Substitutions in a minibinder against a Lactobacillaceae tail assembly chaperone

The target was a tail assembly chaperone from Lactobacillaceae.

Target sequence: MLKLDLRNKDGKVEHFQETFVPALKLIEGLKLTPENFPDLDESDWMEKNAEFMASCFEDKSVTKQRILDGVAAWDFNKVFNTFNQQLFGIDPKKVAASESAEKKH

Starting binder sequence: SGKEAEVKRLLEEFKAKIANPNTPKEELKAILKRIISLMKEMYGDKSNYMDKEQFDLLAAYVDSIDGEDAHNQLGNVGLFLPLAFSIMAAQ

The predicted pose of the binder on its target:
Amino acid sequence: MLKLDLRNKDGKVEHFQETFVPALKLIEGLKLTPENFPDLDESDWMEKNAEFMASCFEDKSVTKQRILDGVAAWDFNKVFNTFNQQLFGIDPKKVAASESAEKKH
Amino acid sequence: SGKEAEVKRLLEEFKAKIANPNTPKEELKAILKRIISLMKEMYGDKSNYMDKEQFDLLAAYVDSIDGEDAHNQLGNVGLFLPLAFSIMAAQ
Repeated sequence: MLKLDLRNKDGKVEHFQETFVPALKLIEGLKLTPENFPDLDESDWMEKNAEFMASCFEDKSVTKQRILDGVAAWDFNKVFNTFNQQLFGIDPKKVAASESAEKKH
Repeated sequence: SGKEAEVKRLLEEFKAKIANPNTPKEELKAILKRIISLMKEMYGDKSNYMDKEQFDLLAAYVDSIDGEDAHNQLGNVGLFLPLAFSIMAAQ
């Protein structure tokens, strides 16, 4: 499952999720490396990553521009890391929630 | 660097071991946690992609993997780590 939280023009956070992502997107994600795109500068790289993230959502309101407008500048690389983990079915925060529940008396 | 070469060696070892569905999960976990530890040493203070806390969370996630889907879940981590390594090594 993909989850993405984007701030809108009114400053409110909108929550987007995708419950089905084709395996083709995993193949595309595996190829999305700096080695495969050595001529991209940092800003081009950020735009390409935002374009890829948007392409994984069937919800057409999740666009490259919407992501670039809705993610804080200092969070973008962490948002992309979290997105990649989700794409591979990795959910580290699920472990933390589970441990809290187990410590209940 | 020596750590970079060791990460590459461990990634190849994992790739070989994960292809065998009977490889014990604790062996797979040990390889992955060693890779994560090395990458944390190399990149944890200077990467904007993963910080030390995120490396620790990923290692804890790997350690927690259990049950009937464990081989597949460990394999997914094994696909993510080379991608993360490539991104961080390019910085």

Every structure and outcome described here was predicted by computation, and none was measured.

1. Histidine in place of the binder's Asn48, with tryptophan in place of Ser86, lowered predicted affinity. Loop position 48 still met target Asn77. On helix 4, Trp86 reached beyond target Thr33 to Leu32, Pro34 and Trp45, but binder Ala90 lost target Pro34, suggesting that the bulky ring displaced its neighbour. The starting sequence remained the working design.

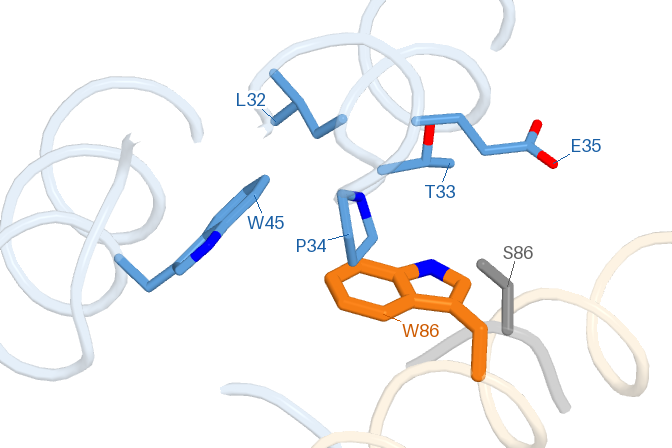
Tryptophan (orange) in place of Ser86 (gray), with target Leu32, Thr33, Pro34 and Trp45 (blue). Only one of the repeated predictions is pictured each time, with dashes for its possible hydrogen bonds; the discussion ignores those that don't recur across predictions.

2. Threonine in place of Asp51 and asparagine in place of Ala70 gave a predicted loss. The loop aspartate had formed a salt bridge with target Lys78, which neutral threonine could not replace. Position 70 made no lasting target contact in either form, so the missing charge pair was the likelier cause.

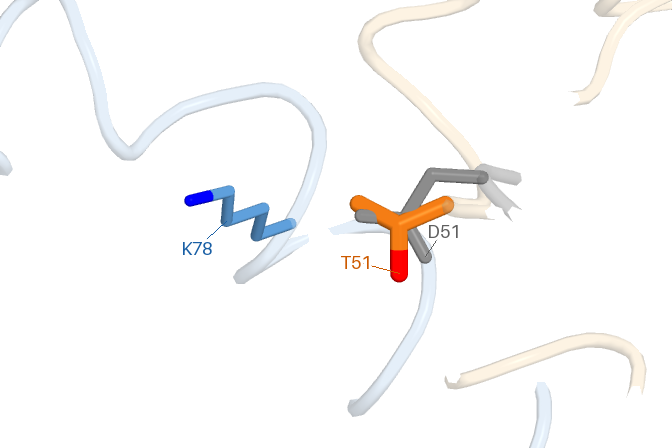
Threonine in place of Asp51, with target Lys78.

3. With isoleucine in place of Tyr61 and phenylalanine in place of Leu79, the modelled interface deteriorated. On helix 3, Ile61 still touched target Ile90, Pro92 and Val95, but gave up Asp91 and the hydrogen bond to the Gly89 backbone. Position 79 kept target Phe88. Removing the broad tyrosine ring may have mattered, although neither substitution was tested alone.

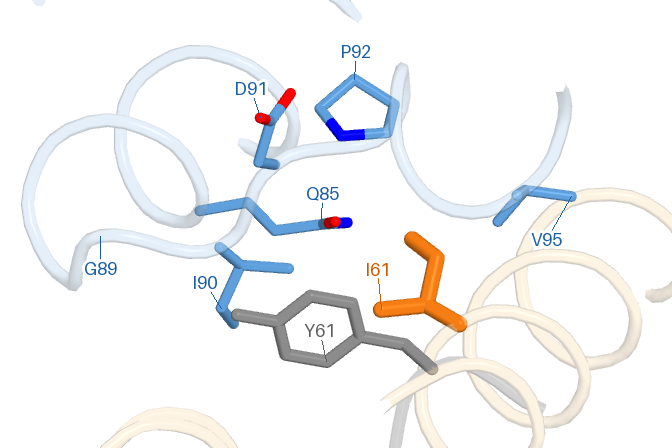
Isoleucine in place of Tyr61, with target Gly89, Ile90, Asp91, Pro92 and Val95.

4. Glutamate in place of Gln54 and histidine in place of Gly75 raised predicted affinity. The helix 3 glutamine had only grazed target Lys78 and Asn81, whereas glutamate lay against the lysine and formed a salt bridge. His75 had no steady target partner, so charge pairing was the more visible explanation, though an indirect effect on helix 4 remained possible. Both substitutions entered the working design.

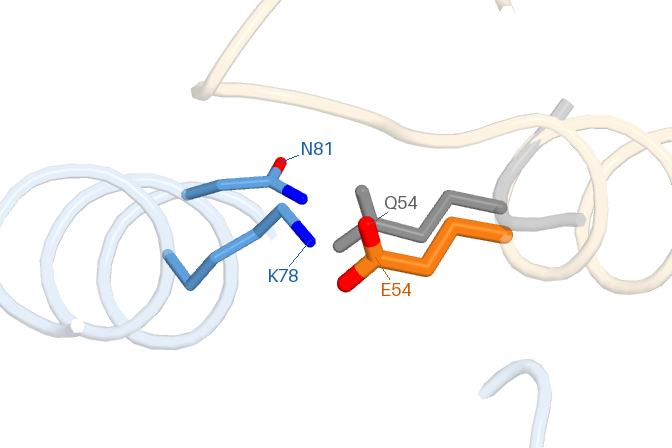
Glutamate in place of Gln54, with target Lys78 and Asn81.

5. Tryptophan in place of Tyr61, together with tyrosine in place of Phe80, produced a predicted gain. The larger ring at 61 added target Val95 to its contacts with Ile90, Asp91 and Pro92. On helix 4, Tyr80 preserved the phenylalanine's packing, while its hydroxyl allowed hydrogen bonds to target Asn81 and Gln85. Either change could have contributed, and both were carried forward.

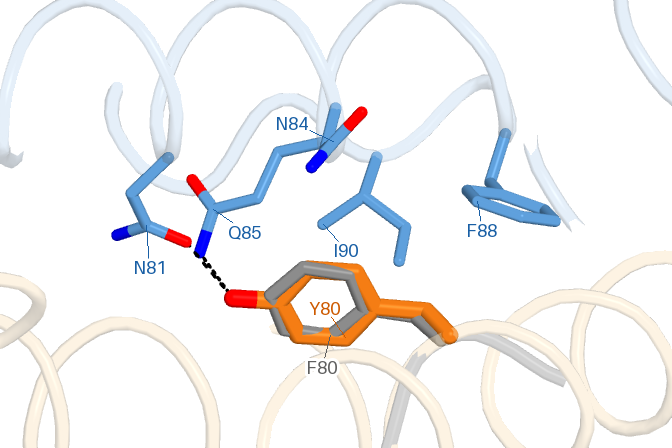
Tyrosine in place of Phe80, with target Asn81, Asn84, Gln85, Phe88 and Ile90.

6. Serine in place of Leu83 was predicted to be damaging. This helix 4 leucine had rested against target Asn84 and Phe88, and the small polar serine held neither. Binder Asn76, Tyr80 and Ala90 also lost contacts, suggesting that bulk at 83 helped to seat the helix.

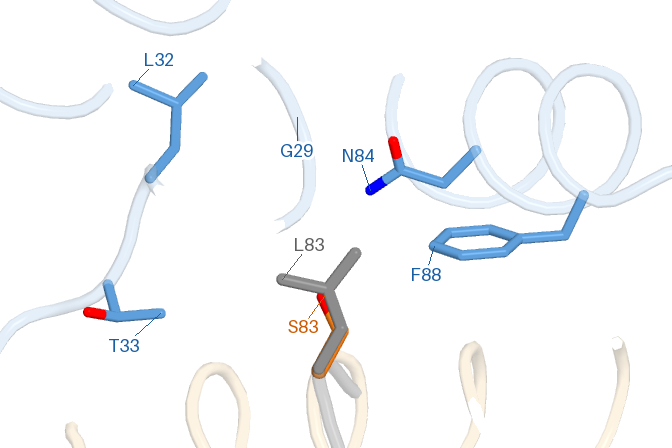
Serine in place of Leu83, with target Thr33, Asn84 and Phe88.

7. The variant with tyrosine in place of Glu54 and valine in place of Leu79 was expected to be a much weaker binder. Tyr54 lost contact with target Lys78, while Val79 kept target Phe88 and added Leu30. Removal of the negative charge, or the poor fit of a beta-branched valine in a helix, could have been responsible.

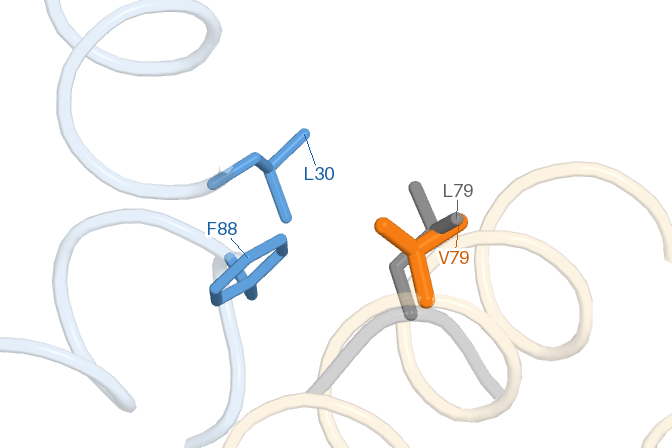
Valine in place of Leu79, with target Leu30 and Phe88.

8. Isoleucine in place of Leu83 was predicted to be tolerated, leaving affinity about unchanged. It retained target Phe88 and exchanged Asn84 for Leu30 and Thr33, while binder Ile87 reached target Trp45. A hydrophobic side chain of equal size apparently served equally well. The working design kept leucine.

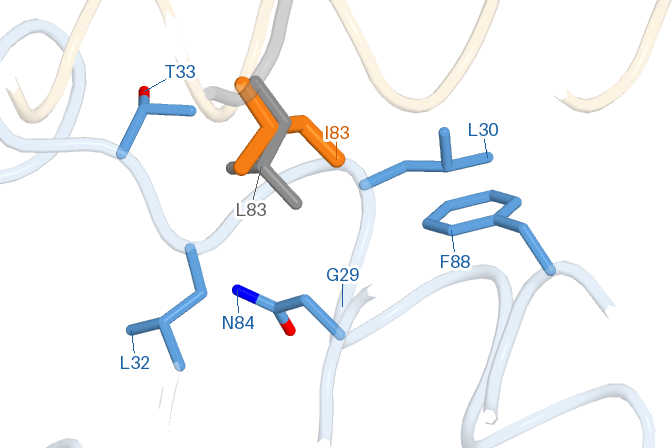
Isoleucine in place of Leu83, with target Leu30, Thr33, Asn84 and Phe88.

9. With histidine in place of Leu83, the modelled interface improved. Like isoleucine, histidine touched target Leu30, Thr33 and Phe88, but its ring also hydrogen-bonded to the backbone of Gly29 and Leu32. Since similar packing alone had brought no gain, these bonds probably made the difference. His83 joined the working design.

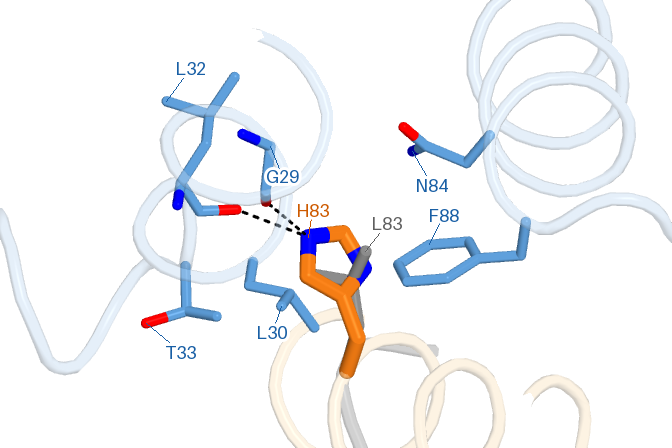
Histidine in place of Leu83, with target Gly29, Leu30, Leu32, Thr33 and Phe88.

10. Aspartate in place of Ala60 and proline in place of His83 caused a large predicted loss. Proline, which tends to disrupt helices, gave up the histidine's hydrogen bonds and scarcely reached target Leu30. On helix 3, Asp60 brought a negative charge close to target Glu99. Both changes were plausible liabilities.

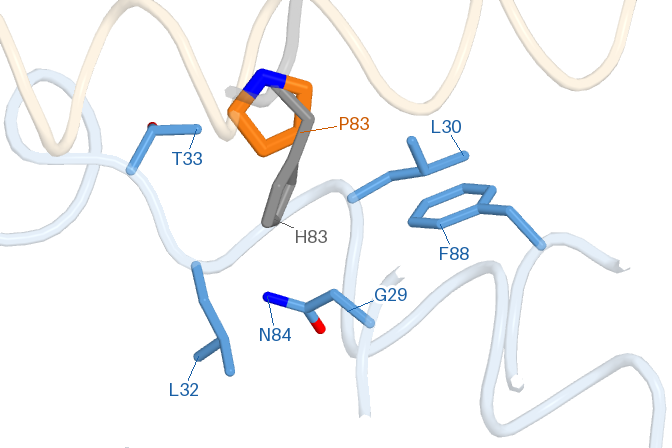
Proline in place of His83, with target Gly29, Leu30, Leu32, Thr33 and Phe88.

11. With tyrosine in place of Asn48 and isoleucine in place of Tyr49, predicted affinity was lower. Tyr48 traded a hydrogen bond to target Asn77 for a backbone bond with Lys78. Ile49 still touched target Asn81, but lost Phe80 and the hydrogen bonds to Asn81 and Asn84. The new bond apparently did not compensate for the loop's losses.

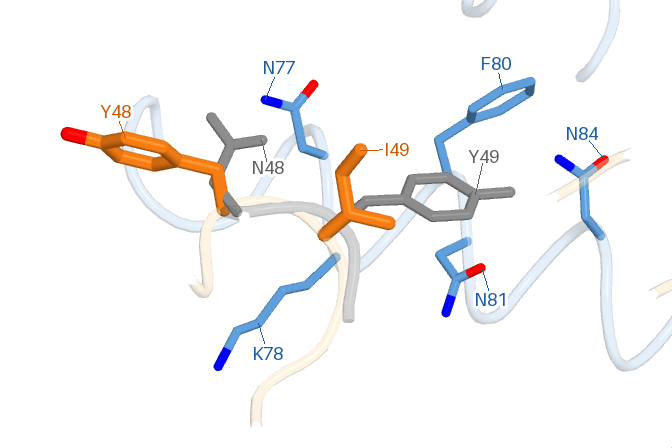
Isoleucine in place of Tyr49 and tyrosine in place of Asn48, with target Asn77, Lys78, Phe80, Asn81 and Asn84.

12. Tryptophan in place of Tyr49 and alanine in place of Val77 were predicted to be damaging. Trp49 kept target Phe80 and Asn81 and added Asn77, but lacked the tyrosine's hydrogen bond to Asn84. On helix 4, the shorter Ala77 only brushed target Ile90. Either the missing hydroxyl or the thinner hydrophobic contact could explain the result.

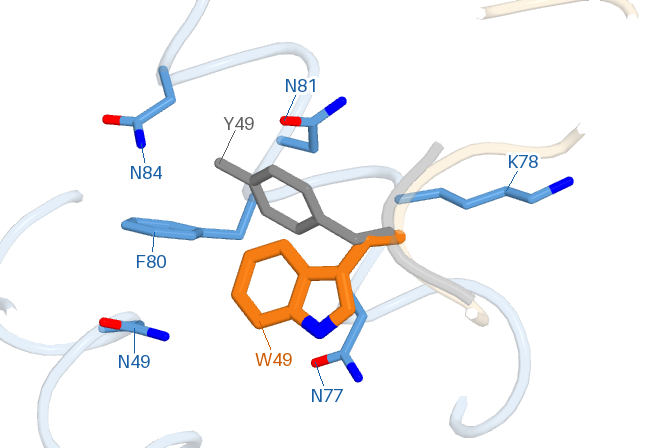
Tryptophan in place of Tyr49, with target Asn77, Phe80, Asn81 and Asn84.

13. Glutamate in place of Met50, with phenylalanine in place of Leu58, sharply lowered predicted affinity. Both original residues had been marginal to the interface. Glu50 now hydrogen-bonded to target Asn81 and Gln85, and Phe58 on helix 3 met target Ile90 and Pro92. However, binder Asn48, Tyr49 and Asp51 all lost interactions, so the new contacts may have come at the cost of the loop's fit.

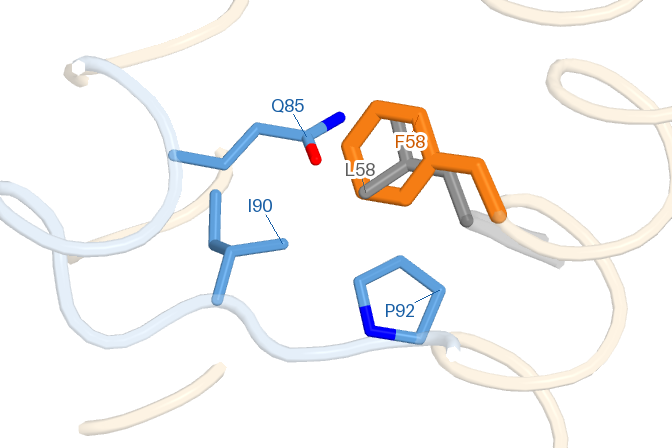
Phenylalanine in place of Leu58, with target Gln85, Ile90 and Pro92.

14. With threonine in place of Tyr80 and methionine in place of Ile87, the modelled interface deteriorated greatly. Thr80 kept target Phe88 and Ile90 but no longer bonded to Asn81 or Gln85, and binder Tyr49 lost its hydrogen bonds too. Met87 added target Trp45 to its contact with Pro34. The long ring at 80 may therefore have supported the adjacent loop as well.

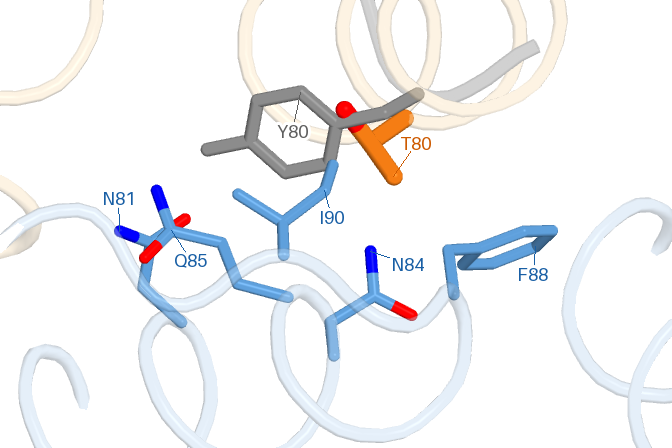
Threonine in place of Tyr80, with target Asn81, Gln85, Phe88 and Ile90.

15. Asparagine in place of Glu54 and isoleucine in place of Leu79 gave a large predicted loss. Glu54 by now only skirted target Lys78, and Ile79 touched target Leu30 and Phe88 just as leucine had, so local contacts explained little. Binder His83 lost its hydrogen bonds, perhaps because beta branching one turn away shifted the helix, although the charge removed at 54 may also have counted.

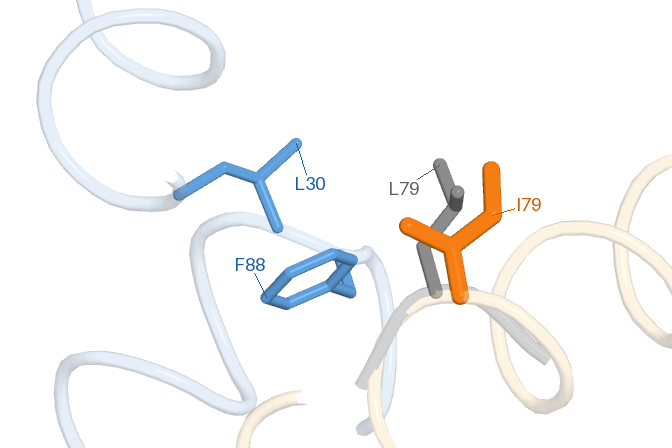
Isoleucine in place of Leu79, with target Leu30 and Phe88.

16. Asparagine in place of Tyr49 and tryptophan in place of Ser86 made a variant expected to be a much weaker binder. Asn49 touched target Asn77 instead of Phe80, Asn81 and Asn84. Trp86 added target Pro34 and Trp45, but binder Asn48 and His83 lost their bonds to target Asn77 and Leu32, respectively. Both the loop and helix 4 appeared to be disturbed.

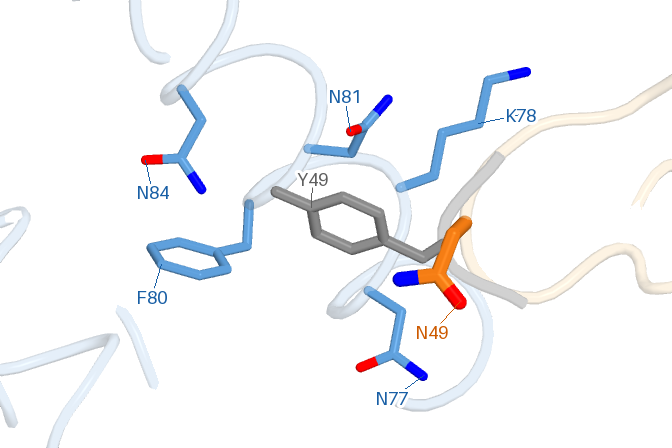
Asparagine in place of Tyr49, with target Asn77, Phe80, Asn81 and Asn84.

17. Serine in place of Asn48 and asparagine in place of Tyr49 lowered predicted affinity. Ser48 preserved the hydrogen bond to target Asn77, and Asn49 kept the backbone bond to target Asn81. The tyrosine's interactions with target Phe80 and Asn84 disappeared, again pointing to a role for its ring and hydroxyl.

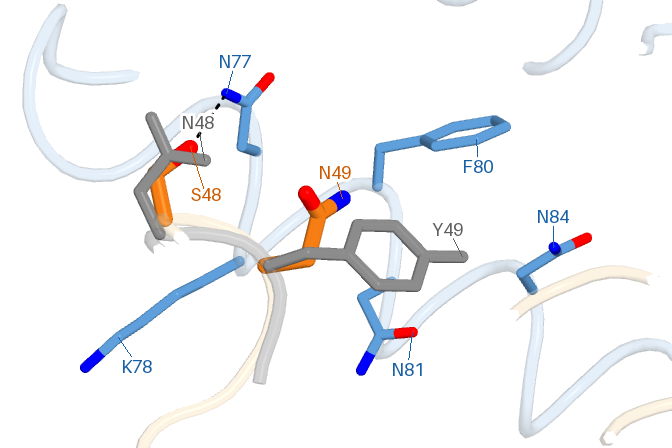
Asparagine in place of Tyr49 and serine in place of Asn48, with target Asn77, Phe80, Asn81 and Asn84.

18. Proline in place of Glu54 and tryptophan in place of Tyr80 were predicted to be severely damaging. Trp80 lay against target Asn84, Gln85, Phe88 and Ile90 without reproducing the tyrosine's hydrogen bonds. Pro54 had no stable target contact and may have distorted helix 3. Their effects could not be separated.

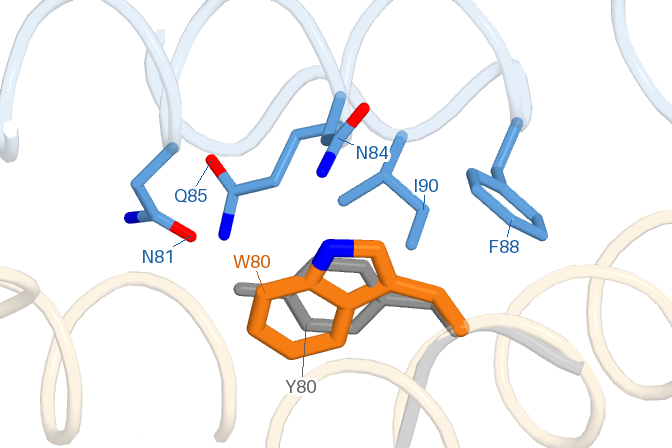
Tryptophan in place of Tyr80, with target Asn81, Asn84, Gln85, Phe88 and Ile90.

19. With arginine in place of Ser86 and serine in place of Ala90, predicted affinity was much lower. Ser86 had fitted against target Thr33, whereas arginine only grazed Thr33 and Glu35 and formed no salt bridge. Ser90 retained target Pro34, but binder His83 and Ile87 lost contacts, suggesting a poorer fit at the end of helix 4.

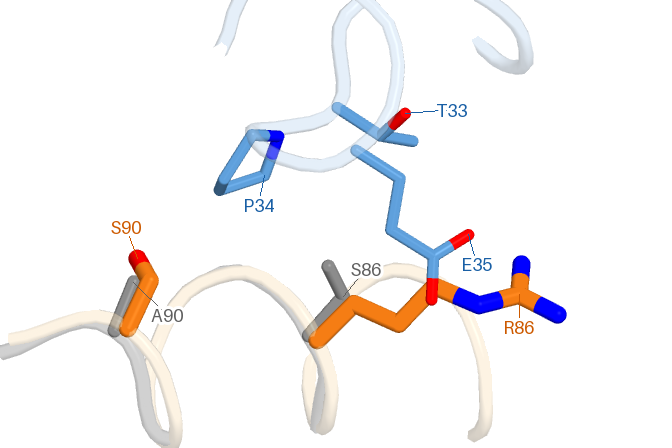
Arginine in place of Ser86 and serine in place of Ala90, with target Thr33, Pro34 and Glu35.

The best design was variant 9, which carried Glu54, Trp61, His75, Tyr80 and His83. Its interface was modelled with confidence, and it was expected to be a much stronger binder than the starting design.

Final binder sequence: SGKEAEVKRLLEEFKAKIANPNTPKEELKAILKRIISLMKEMYGDKSNYMDKEEFDLLAAWVDSIDGEDAHNQLHNVGLYLPHAFSIMAAQ

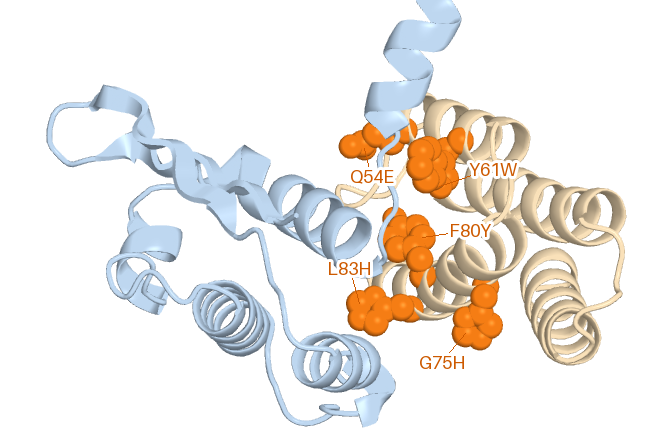
The final complex, with the target pale blue, the binder pale orange and the side chains that differ from the start as orange spheres.

For this target, the predictions favoured side chains that combined packing with hydrogen bonding. These were binder Tyr49 against target Phe80, Asn81 and Asn84; binder Tyr80 against target Asn81, Gln85 and Phe88; and binder His83 against the target backbone at Gly29 and Leu32. Only the benefit of His83 was isolated by a single substitution.

Around these positions, the favoured design covered target Phe88, Ile90 and Val95 with hydrophobic groups: leucine at binder position 79, valine at 77 and a large aromatic ring at 61. It also placed acidic side chains at 51 and 54 near target Lys78, a small hydrogen-bonding residue at 48 beside target Asn77, and small residues at 86 and 90 beside target Thr33 and Pro34.

The predictions disfavoured variants with proline in the interface helices, beta branching at 79, serine at 83, bulk at 86, an acid near target Glu99, or any tested replacement of Tyr49 or Tyr80, although most of this evidence came from paired substitutions. Added contacts brought no predicted gain when the binder's loop at 48 to 51 lost its hydrogen bonds.